# Fitting a nanobody to a DUF2188 domain

This site poses a mixed chemical problem. Strands offer backbone groups for hydrogen bonding alongside aromatic and aliphatic side chains, while a neighbouring helix brings positively charged lysines. A binder has to accommodate all of these at once. The target is a DUF2188 domain-containing protein from Acidobacteriota, possibly just one domain of it, and the binder is a 126-residue nanobody. Every structure and binding outcome here comes from a model, and none is measured.

Target sequence: MTAVLYKVYCYRGNDKQVWFEVEDMATGQGIAWSPSRVTVVKKAEKLGYRLQDQSRPVLKFYRAQAS

Starting nanobody: QVQLVESGGGSVQAGGSLRLSCAASGNTSGIDGVGWFRQAPGKEREGVAALFKFFGSTYYADSVKGRFTVSLDNAKNTVYLQMNSLKPEDTALYYCAAAEAISPGGLLRDRLYDYWGQGTQVTVSA

Numbering runs sequentially along each chain, not by an antibody scheme. At the start, the binder's CDR2 loop rests against target Trp19 and Trp33, while CDR3 follows target Gly30 to Trp33 and reaches helix residues Lys43 and Leu47. Every mutation is in the binder, and each mutant is compared with its parent, the best design so far.

## Serine 103 to threonine

Problem: Is the serine 103 to threonine mutant predicted to bind more strongly than the parent, or more weakly?

Solution: More weakly. In CDR3, Ser103 hydrogen-bonds to target Glu21 and pairs its backbone with target Ile31. Threonine still touches target Gly30 and Ile31 but loses both bonds, and gains elsewhere do not compensate. Its extra methyl group may crowd the strand.

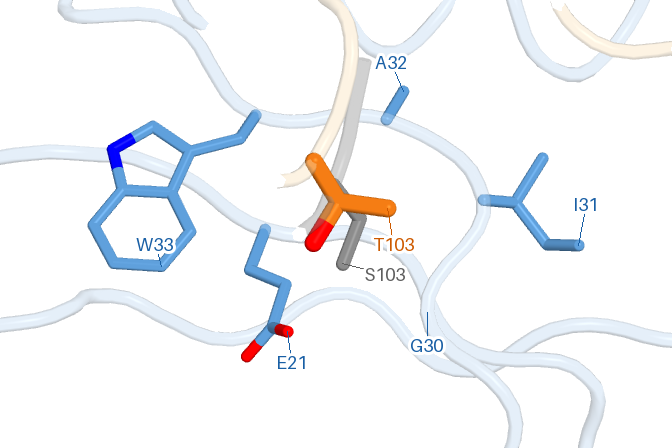
Serine 103 to threonine near target Glu21 and Ile31, with the old side chain gray, the new one orange and target residues blue. Throughout, dashed lines are the polar contacts of just the one model drawn; the description keeps to bonds found in a majority of the models.

## Glycine 106 to leucine

Problem: Say whether glycine 106 to leucine raises predicted binding.

Solution: It doesn't; it lowers it. Gly106 in CDR3 forms a backbone hydrogen bond with target Gly30, whereas the mutant cannot be placed reliably. The loop may need glycine's small size or backbone freedom here.

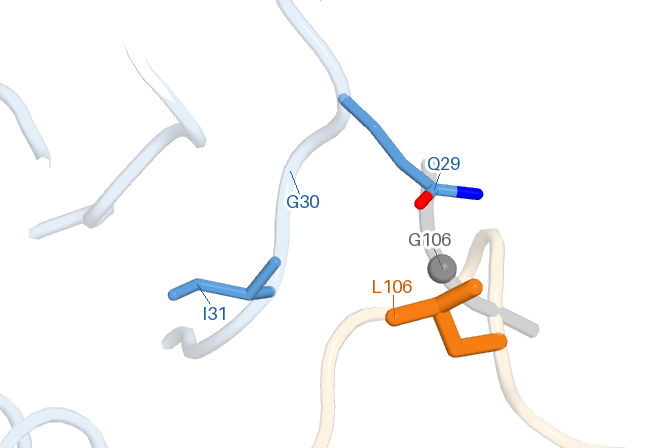
Glycine 106 to leucine, with target Gln29, Gly30 and Ile31.

## Leucine 112 to isoleucine

Problem: Is predicted binding diminished in the leucine 112 to isoleucine mutant?

Solution: Yes, greatly. Leu112 in CDR3 lies against target Ile31 and Leu47, and its backbone hydrogen-bonds to target Lys43. With isoleucine, the binding position becomes uncertain. Isoleucine is the same size but branches nearer the backbone, suggesting that shape matters on this hydrophobic patch.

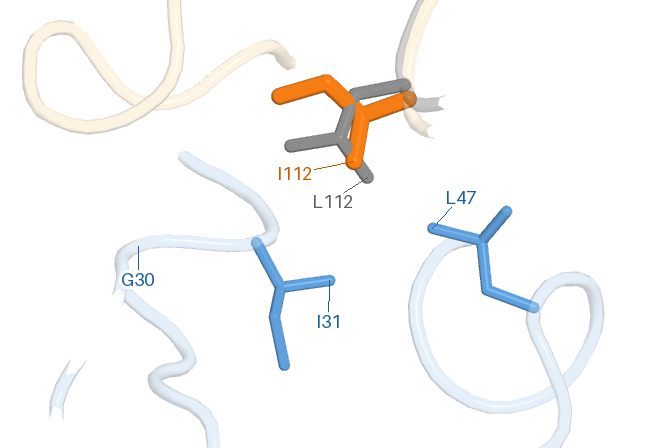
Leucine 112 to isoleucine, with target Ile31 and Leu47.

## Leucine 112 to tyrosine

Problem: Which better describes the leucine 112 to tyrosine mutant in the model: a stronger binder than the parent, or a weaker one?

Solution: A weaker one. Tyrosine keeps the contacts with target Leu47 and Lys43 but trades target Ile31 for Gln29. Binder Ser103 also loses its backbone bond to target Ile31. The larger ring probably fits the patch less closely than leucine.

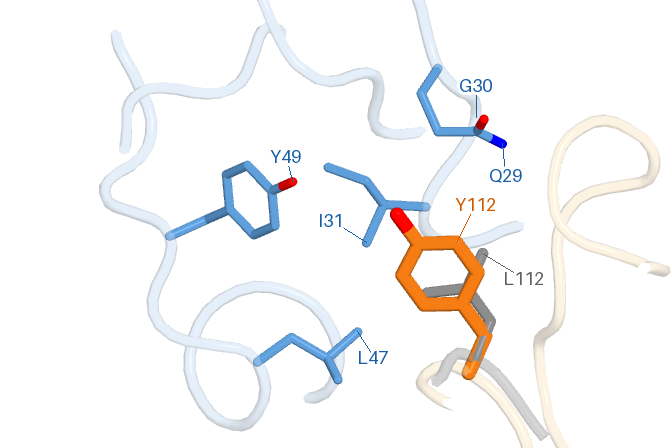
Leucine 112 to tyrosine, with target Gln29, Ile31 and Leu47.

## Aspartate 32 to histidine

Problem: Does aspartate 32 to histidine raise computed binding?

Solution: It doesn't; it lowers it sharply. Asp32 in CDR1 only grazes target Trp33, yet the mutant has no dependable binding position. So slight a contact does not explain the loss; aspartate may help organize the binder's own loops.

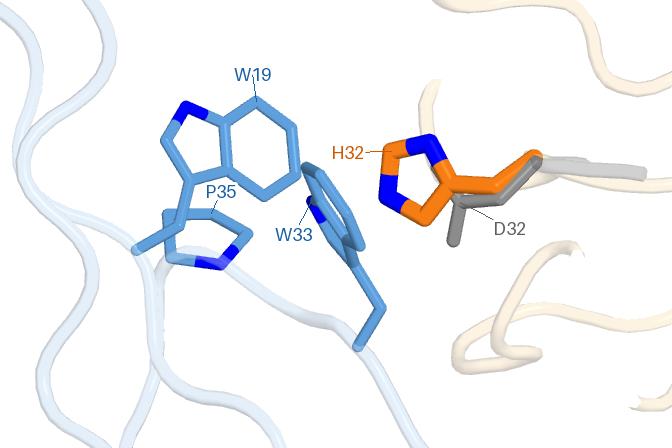
Aspartate 32 to histidine, with target Trp19, Trp33 and Pro35.

## Phenylalanine 52 to valine

Problem: Does the model show diminished binding for phenylalanine 52 to valine?

Solution: Yes. Phe52 in CDR2 rests against target Trp33, while valine makes no lasting target contact, and binder Ser103 loses its backbone bond to target Ile31. Valine is probably too short to reach the tryptophan ring.

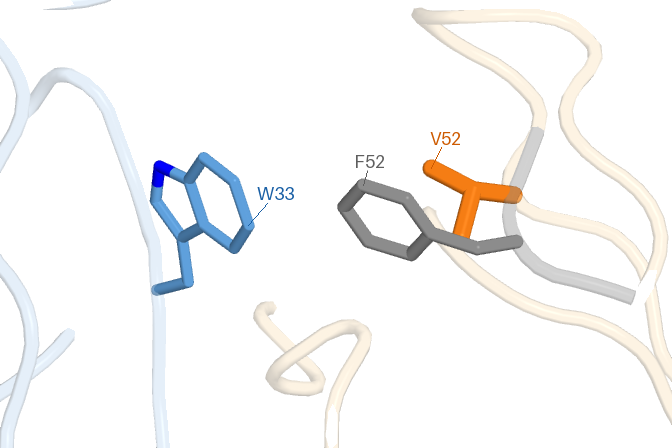
Phenylalanine 52 to valine, with target Trp33.

## Phenylalanine 52 to tyrosine

Problem: Is the phenylalanine 52 to tyrosine mutant predicted to be a stronger binder than the parent, or a weaker one?

Solution: Neither; it binds about equally well. Tyrosine only brushes target Trp19 and Trp33, giving up phenylalanine's firmer contact. New polar links may offset this: binder Arg109, Arg111 and Asp114 engage target Gln29, Tyr49 and Lys46, respectively. The parent is retained.

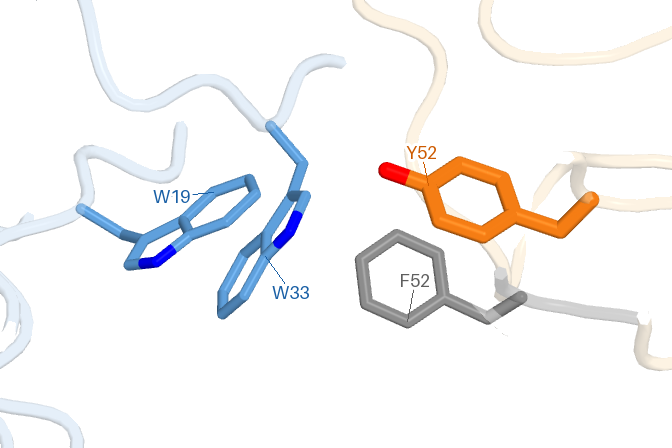
Phenylalanine 52 to tyrosine, with target Trp19 and Trp33.

## Arginine 109 to proline

Problem: Say whether arginine 109 to proline improves modelled binding.

Solution: It doesn't; it weakens it. Arg109 in CDR3 lightly touches target Gln29, Ile31 and Tyr49, and proline grazes only Gln29. Despite some gains elsewhere, binder Phe52 leaves target Trp33 and binder Ser103 loses its backbone bond to target Ile31. Proline's constrained backbone may distort the loop.

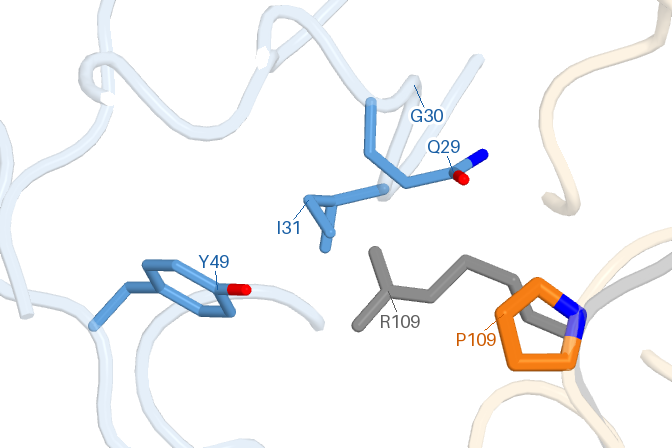
Arginine 109 to proline, with target Gln29, Ile31 and Tyr49.

## Isoleucine 102 to phenylalanine

Problem: Is binding expected to diminish with isoleucine 102 to phenylalanine?

Solution: Yes, severely. Ile102 in CDR3 makes only glancing contact with target Ile31, Ala32, Trp33 and Lys43, but the mutant cannot be docked with confidence. A bulky ring may disturb the neighbouring binder residues that pair with the target strand.

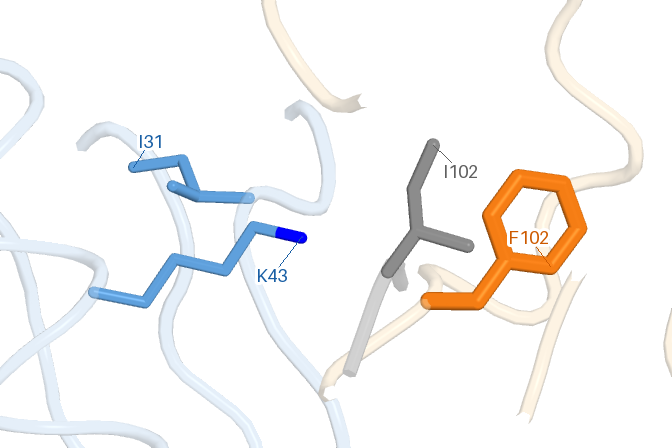
Isoleucine 102 to phenylalanine, with target Ile31 and Lys43.

## Serine 103 to glutamine

Problem: Does the model make the serine 103 to glutamine mutant a stronger binder than the parent, or a weaker one?

Solution: A weaker one. Glutamine keeps the hydrogen bond to target Glu21 and spreads onto target Trp33, but loses the backbone pairing with target Ile31. Threonine loses that pairing too, suggesting that serine's small size lets the backbones meet.

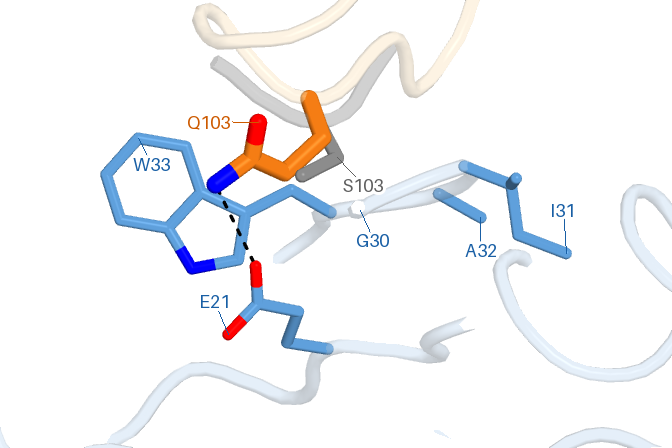
Serine 103 to glutamine, with target Glu21, Ile31 and Trp33.

## Leucine 112 to glutamate

Problem: Say whether leucine 112 to glutamate raises predicted binding.

Solution: It doesn't; it lowers it greatly, leaving no reliable model of the complex. Although target Lys43 is close, leucine's side chain sits against target Ile31 and Leu47. Burying a carboxylate there would probably cost more than the nearby positive charge repays.

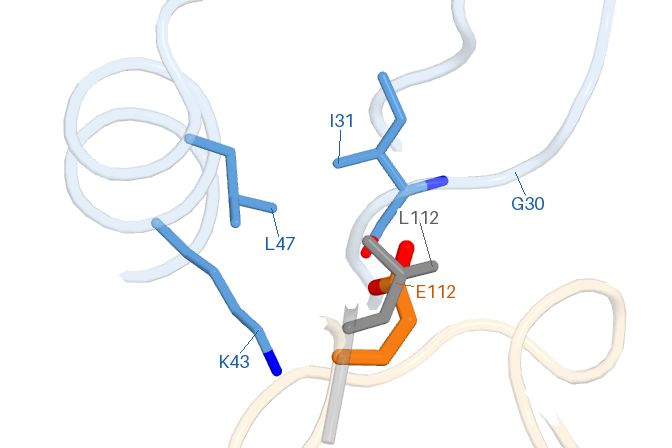
Leucine 112 to glutamate, with target Ile31, Lys43 and Leu47.

## Alanine 101 to asparagine

Problem: Is computed binding diminished in the alanine 101 to asparagine mutant?

Solution: No, it is essentially undiminished. Asparagine preserves this CDR3 position's backbone pairing with target Trp33, adds a hydrogen bond to the same residue's backbone and touches target Thr39. The cost of stripping water from its amide may cancel these gains. The parent keeps alanine.

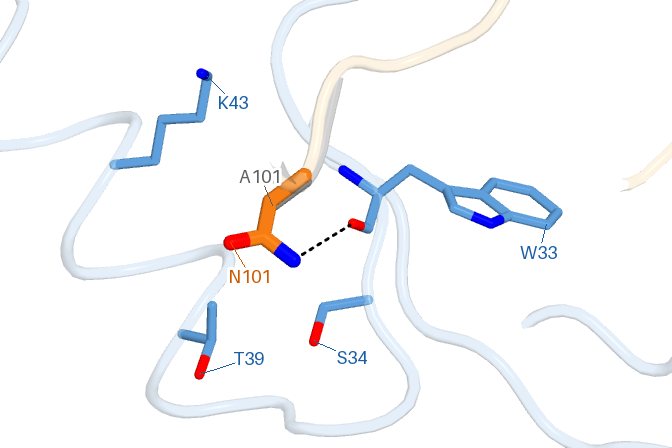
Alanine 101 to asparagine, with target Trp33, Thr39 and Lys43.

## Isoleucine 102 to glycine

Problem: Should the model rate the isoleucine 102 to glycine mutant a stronger binder than the parent, or a weaker one?

Solution: A far weaker one, with no trustworthy placement. Isoleucine's light contacts with the target strand hardly account for this. Since both glycine and phenylalanine do badly, its size and shape may support the CDR3 conformation.

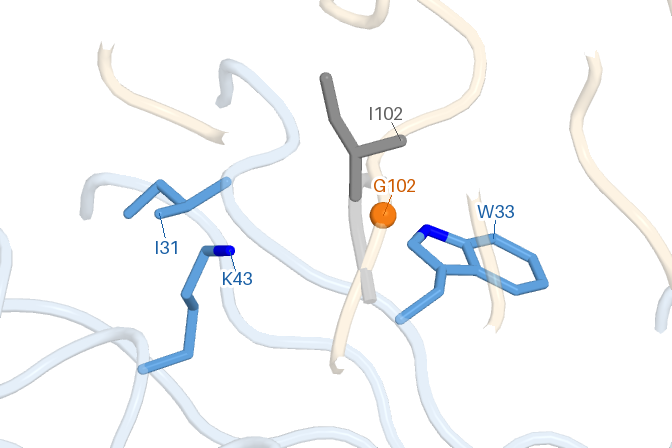
Isoleucine 102 to glycine, with target Ile31, Trp33 and Lys43.

## Phenylalanine 54 to proline

Problem: Does phenylalanine 54 to proline raise modelled binding?

Solution: It does. Phe54 in CDR2 touches target Gln17 and Trp19, and its backbone hydrogen-bonds to target Arg12. Proline keeps only Trp19, while binder Phe55 picks up target Cys10 and Arg12. Proline may stiffen the turn in a favorable shape. This mutant becomes the parent.

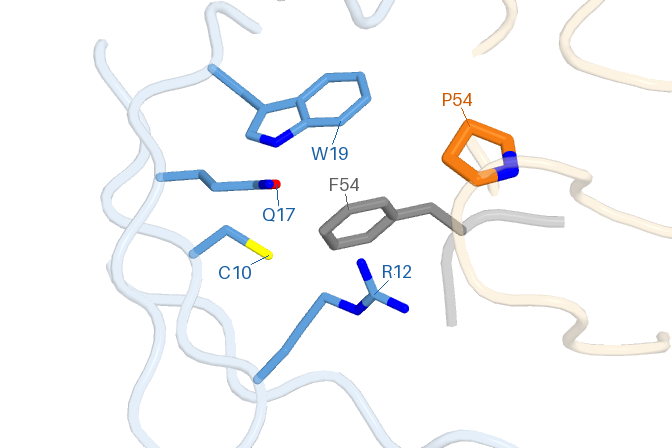
Phenylalanine 54 to proline, with target Arg12, Gln17 and Trp19.

## Arginine 109 to leucine

Problem: Is predicted binding diminished in the arginine 109 to leucine mutant?

Solution: No; it is enhanced. Both side chains lie against target Gln29, so the contacts do not explain the gain. Leucine may help by removing a positive charge near a lysine-bearing surface without constraining the backbone as proline does. The new parent carries Pro54 and Leu109.

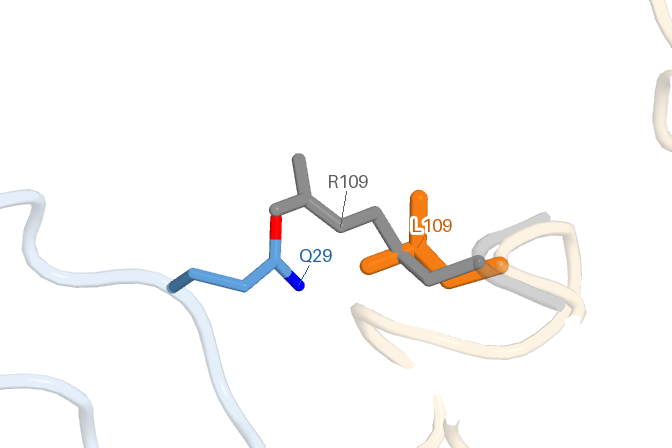
Arginine 109 to leucine, with target Gln29.

## Leucine 112 to serine

Problem: Which better describes the predicted binding of the leucine 112 to serine mutant: stronger than the parent's, or weaker?

Solution: Far weaker. Serine keeps the backbone bond to target Lys43 but loses leucine's contact with target Ile31. Binder Ser103 also loses its pairing with that residue, and binder Phe55 leaves target Arg12 and Ala64. A small polar side chain probably leaves the hydrophobic patch uncovered.

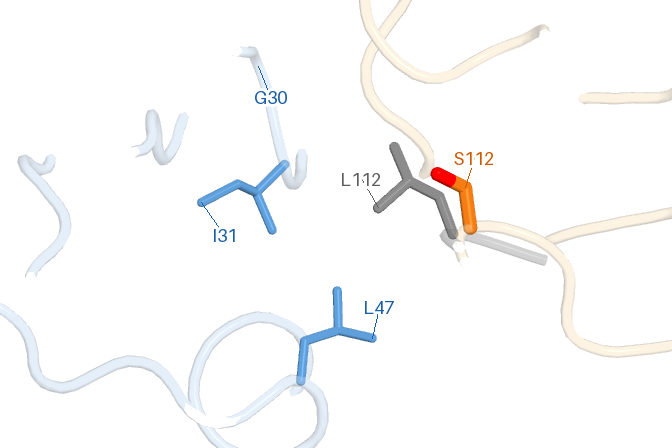
Leucine 112 to serine, with target Ile31 and Leu47.

## Phenylalanine 55 to valine

Problem: Say whether phenylalanine 55 to valine raises computed binding.

Solution: It does. Phe55 in CDR2 touches target Cys10, Arg12, Trp33, Tyr62 and Ala64, with a backbone bond to target Ser67; valine holds no persistent contact. However, binder Pro54 shifts from target Trp19 to Trp33, binder Asp32 settles against that same ring, and binder Ala101 meets target Lys43. Removing bulk may let the nanobody seat better. Val55 joins Pro54 and Leu109 in the parent.

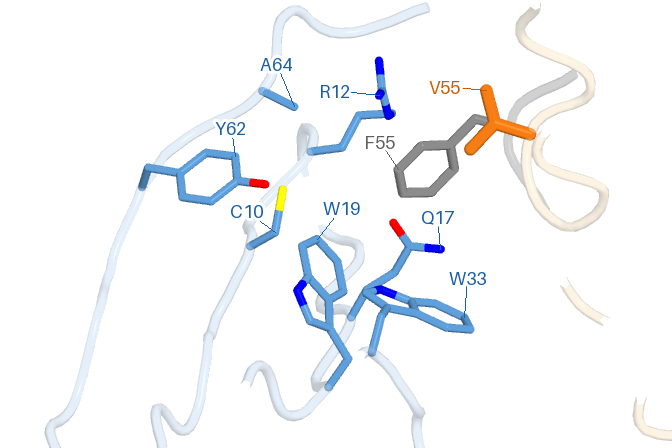
Phenylalanine 55 to valine, with target Arg12, Trp19, Trp33 and Tyr62.

## Alanine 101 to valine

Problem: Is modelled binding diminished in the alanine 101 to valine mutant?

Solution: Yes, greatly. Valine touches target Ala32, Thr39, Val40 and Lys43, and its backbone bonds to Lys43 in place of pairing with target Trp33. Binder Asp32 and Pro54 also lose that tryptophan. Asparagine preserves the pairing in an earlier parent, so branching near the backbone may matter more than size alone.

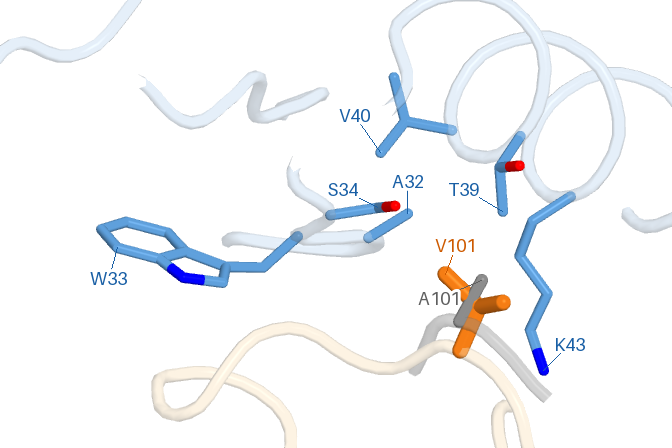
Alanine 101 to valine, with target Trp33, Thr39, Val40 and Lys43.

## Phenylalanine 52 to tyrosine in the current parent

Problem: With Pro54, Val55 and Leu109 present, is the phenylalanine 52 to tyrosine mutant predicted to bind more strongly than the parent, or more weakly?

Solution: More weakly. Tyrosine again only skims target Trp19 and Trp33. This time, binder Asp32 and Pro54 also lose target Trp33, and binder Ala101 loses target Lys43. The added hydroxyl, tolerated in the starting design, may disrupt the closer arrangement around the tryptophan.

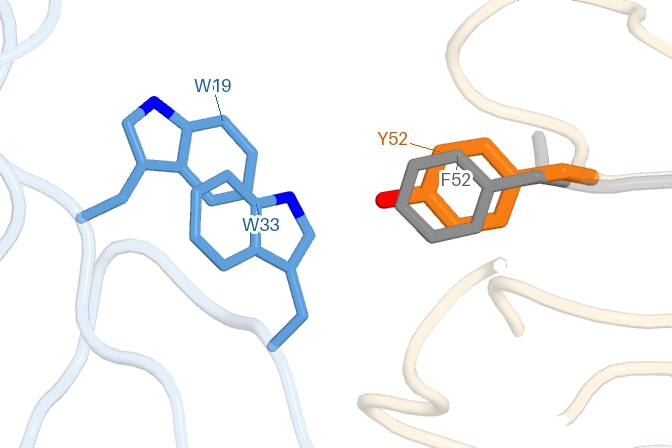
Phenylalanine 52 to tyrosine, with target Trp19 and Trp33.

## The resulting design

The best design combines phenylalanine 54 to proline, phenylalanine 55 to valine and arginine 109 to leucine. It is predicted to bind far better than the starting nanobody, and its interface is modelled with confidence.

Final nanobody: QVQLVESGGGSVQAGGSLRLSCAASGNTSGIDGVGWFRQAPGKEREGVAALFKPVGSTYYADSVKGRFTVSLDNAKNTVYLQMNSLKPEDTALYYCAAAEAISPGGLLLDRLYDYWGQGTQVTVSA

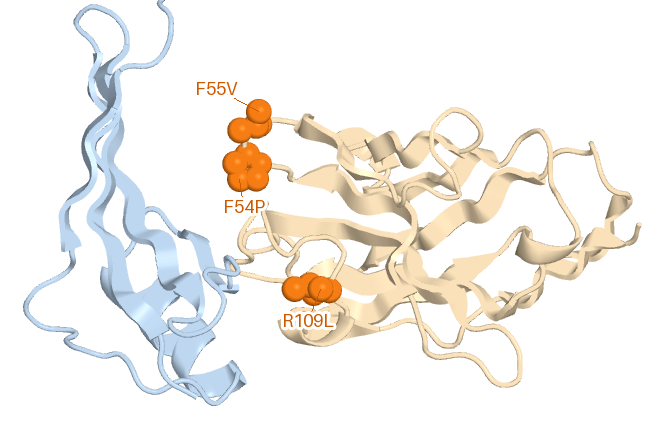
The final complex, with the target pale blue, the binder pale orange and side chains that differ from the start shown as orange spheres.

## What this target wants from a binder

The predictions favor a close fit around target Trp33, supplied by binder Asp32, Phe52, Pro54 and Pro104. Position 52 does best with an unsubstituted aromatic ring, while proline at 54 and the smaller valine at 55 outperform phenylalanine.

Along the target strand, they favor backbone pairing of binder Ala101 with target Trp33 and binder Ser103 with target Ile31. These positions suit small side chains, although 101 tolerates asparagine in the starting design. Isoleucine at 102 and glycine at 106 are worth keeping.

Toward the helix, binder Leu112 covers target Ile31 and Leu47, and every replacement tried lowers predicted binding. Leucine also suits binder position 109, beside target Gln29. In the final model, binder Asp114 forms salt bridges with target Lys43 and Lys46, and binder Arg111 hydrogen-bonds to target Tyr49, though neither is tested by mutation.

The predictions disfavor branching next to the backbone at binder positions 101, 103 and 112, small polar or acidic side chains at 112, proline at 109 and histidine at 32. Extra contacts are a poor trade when they displace the strand pairing or loosen the fit around target Trp33.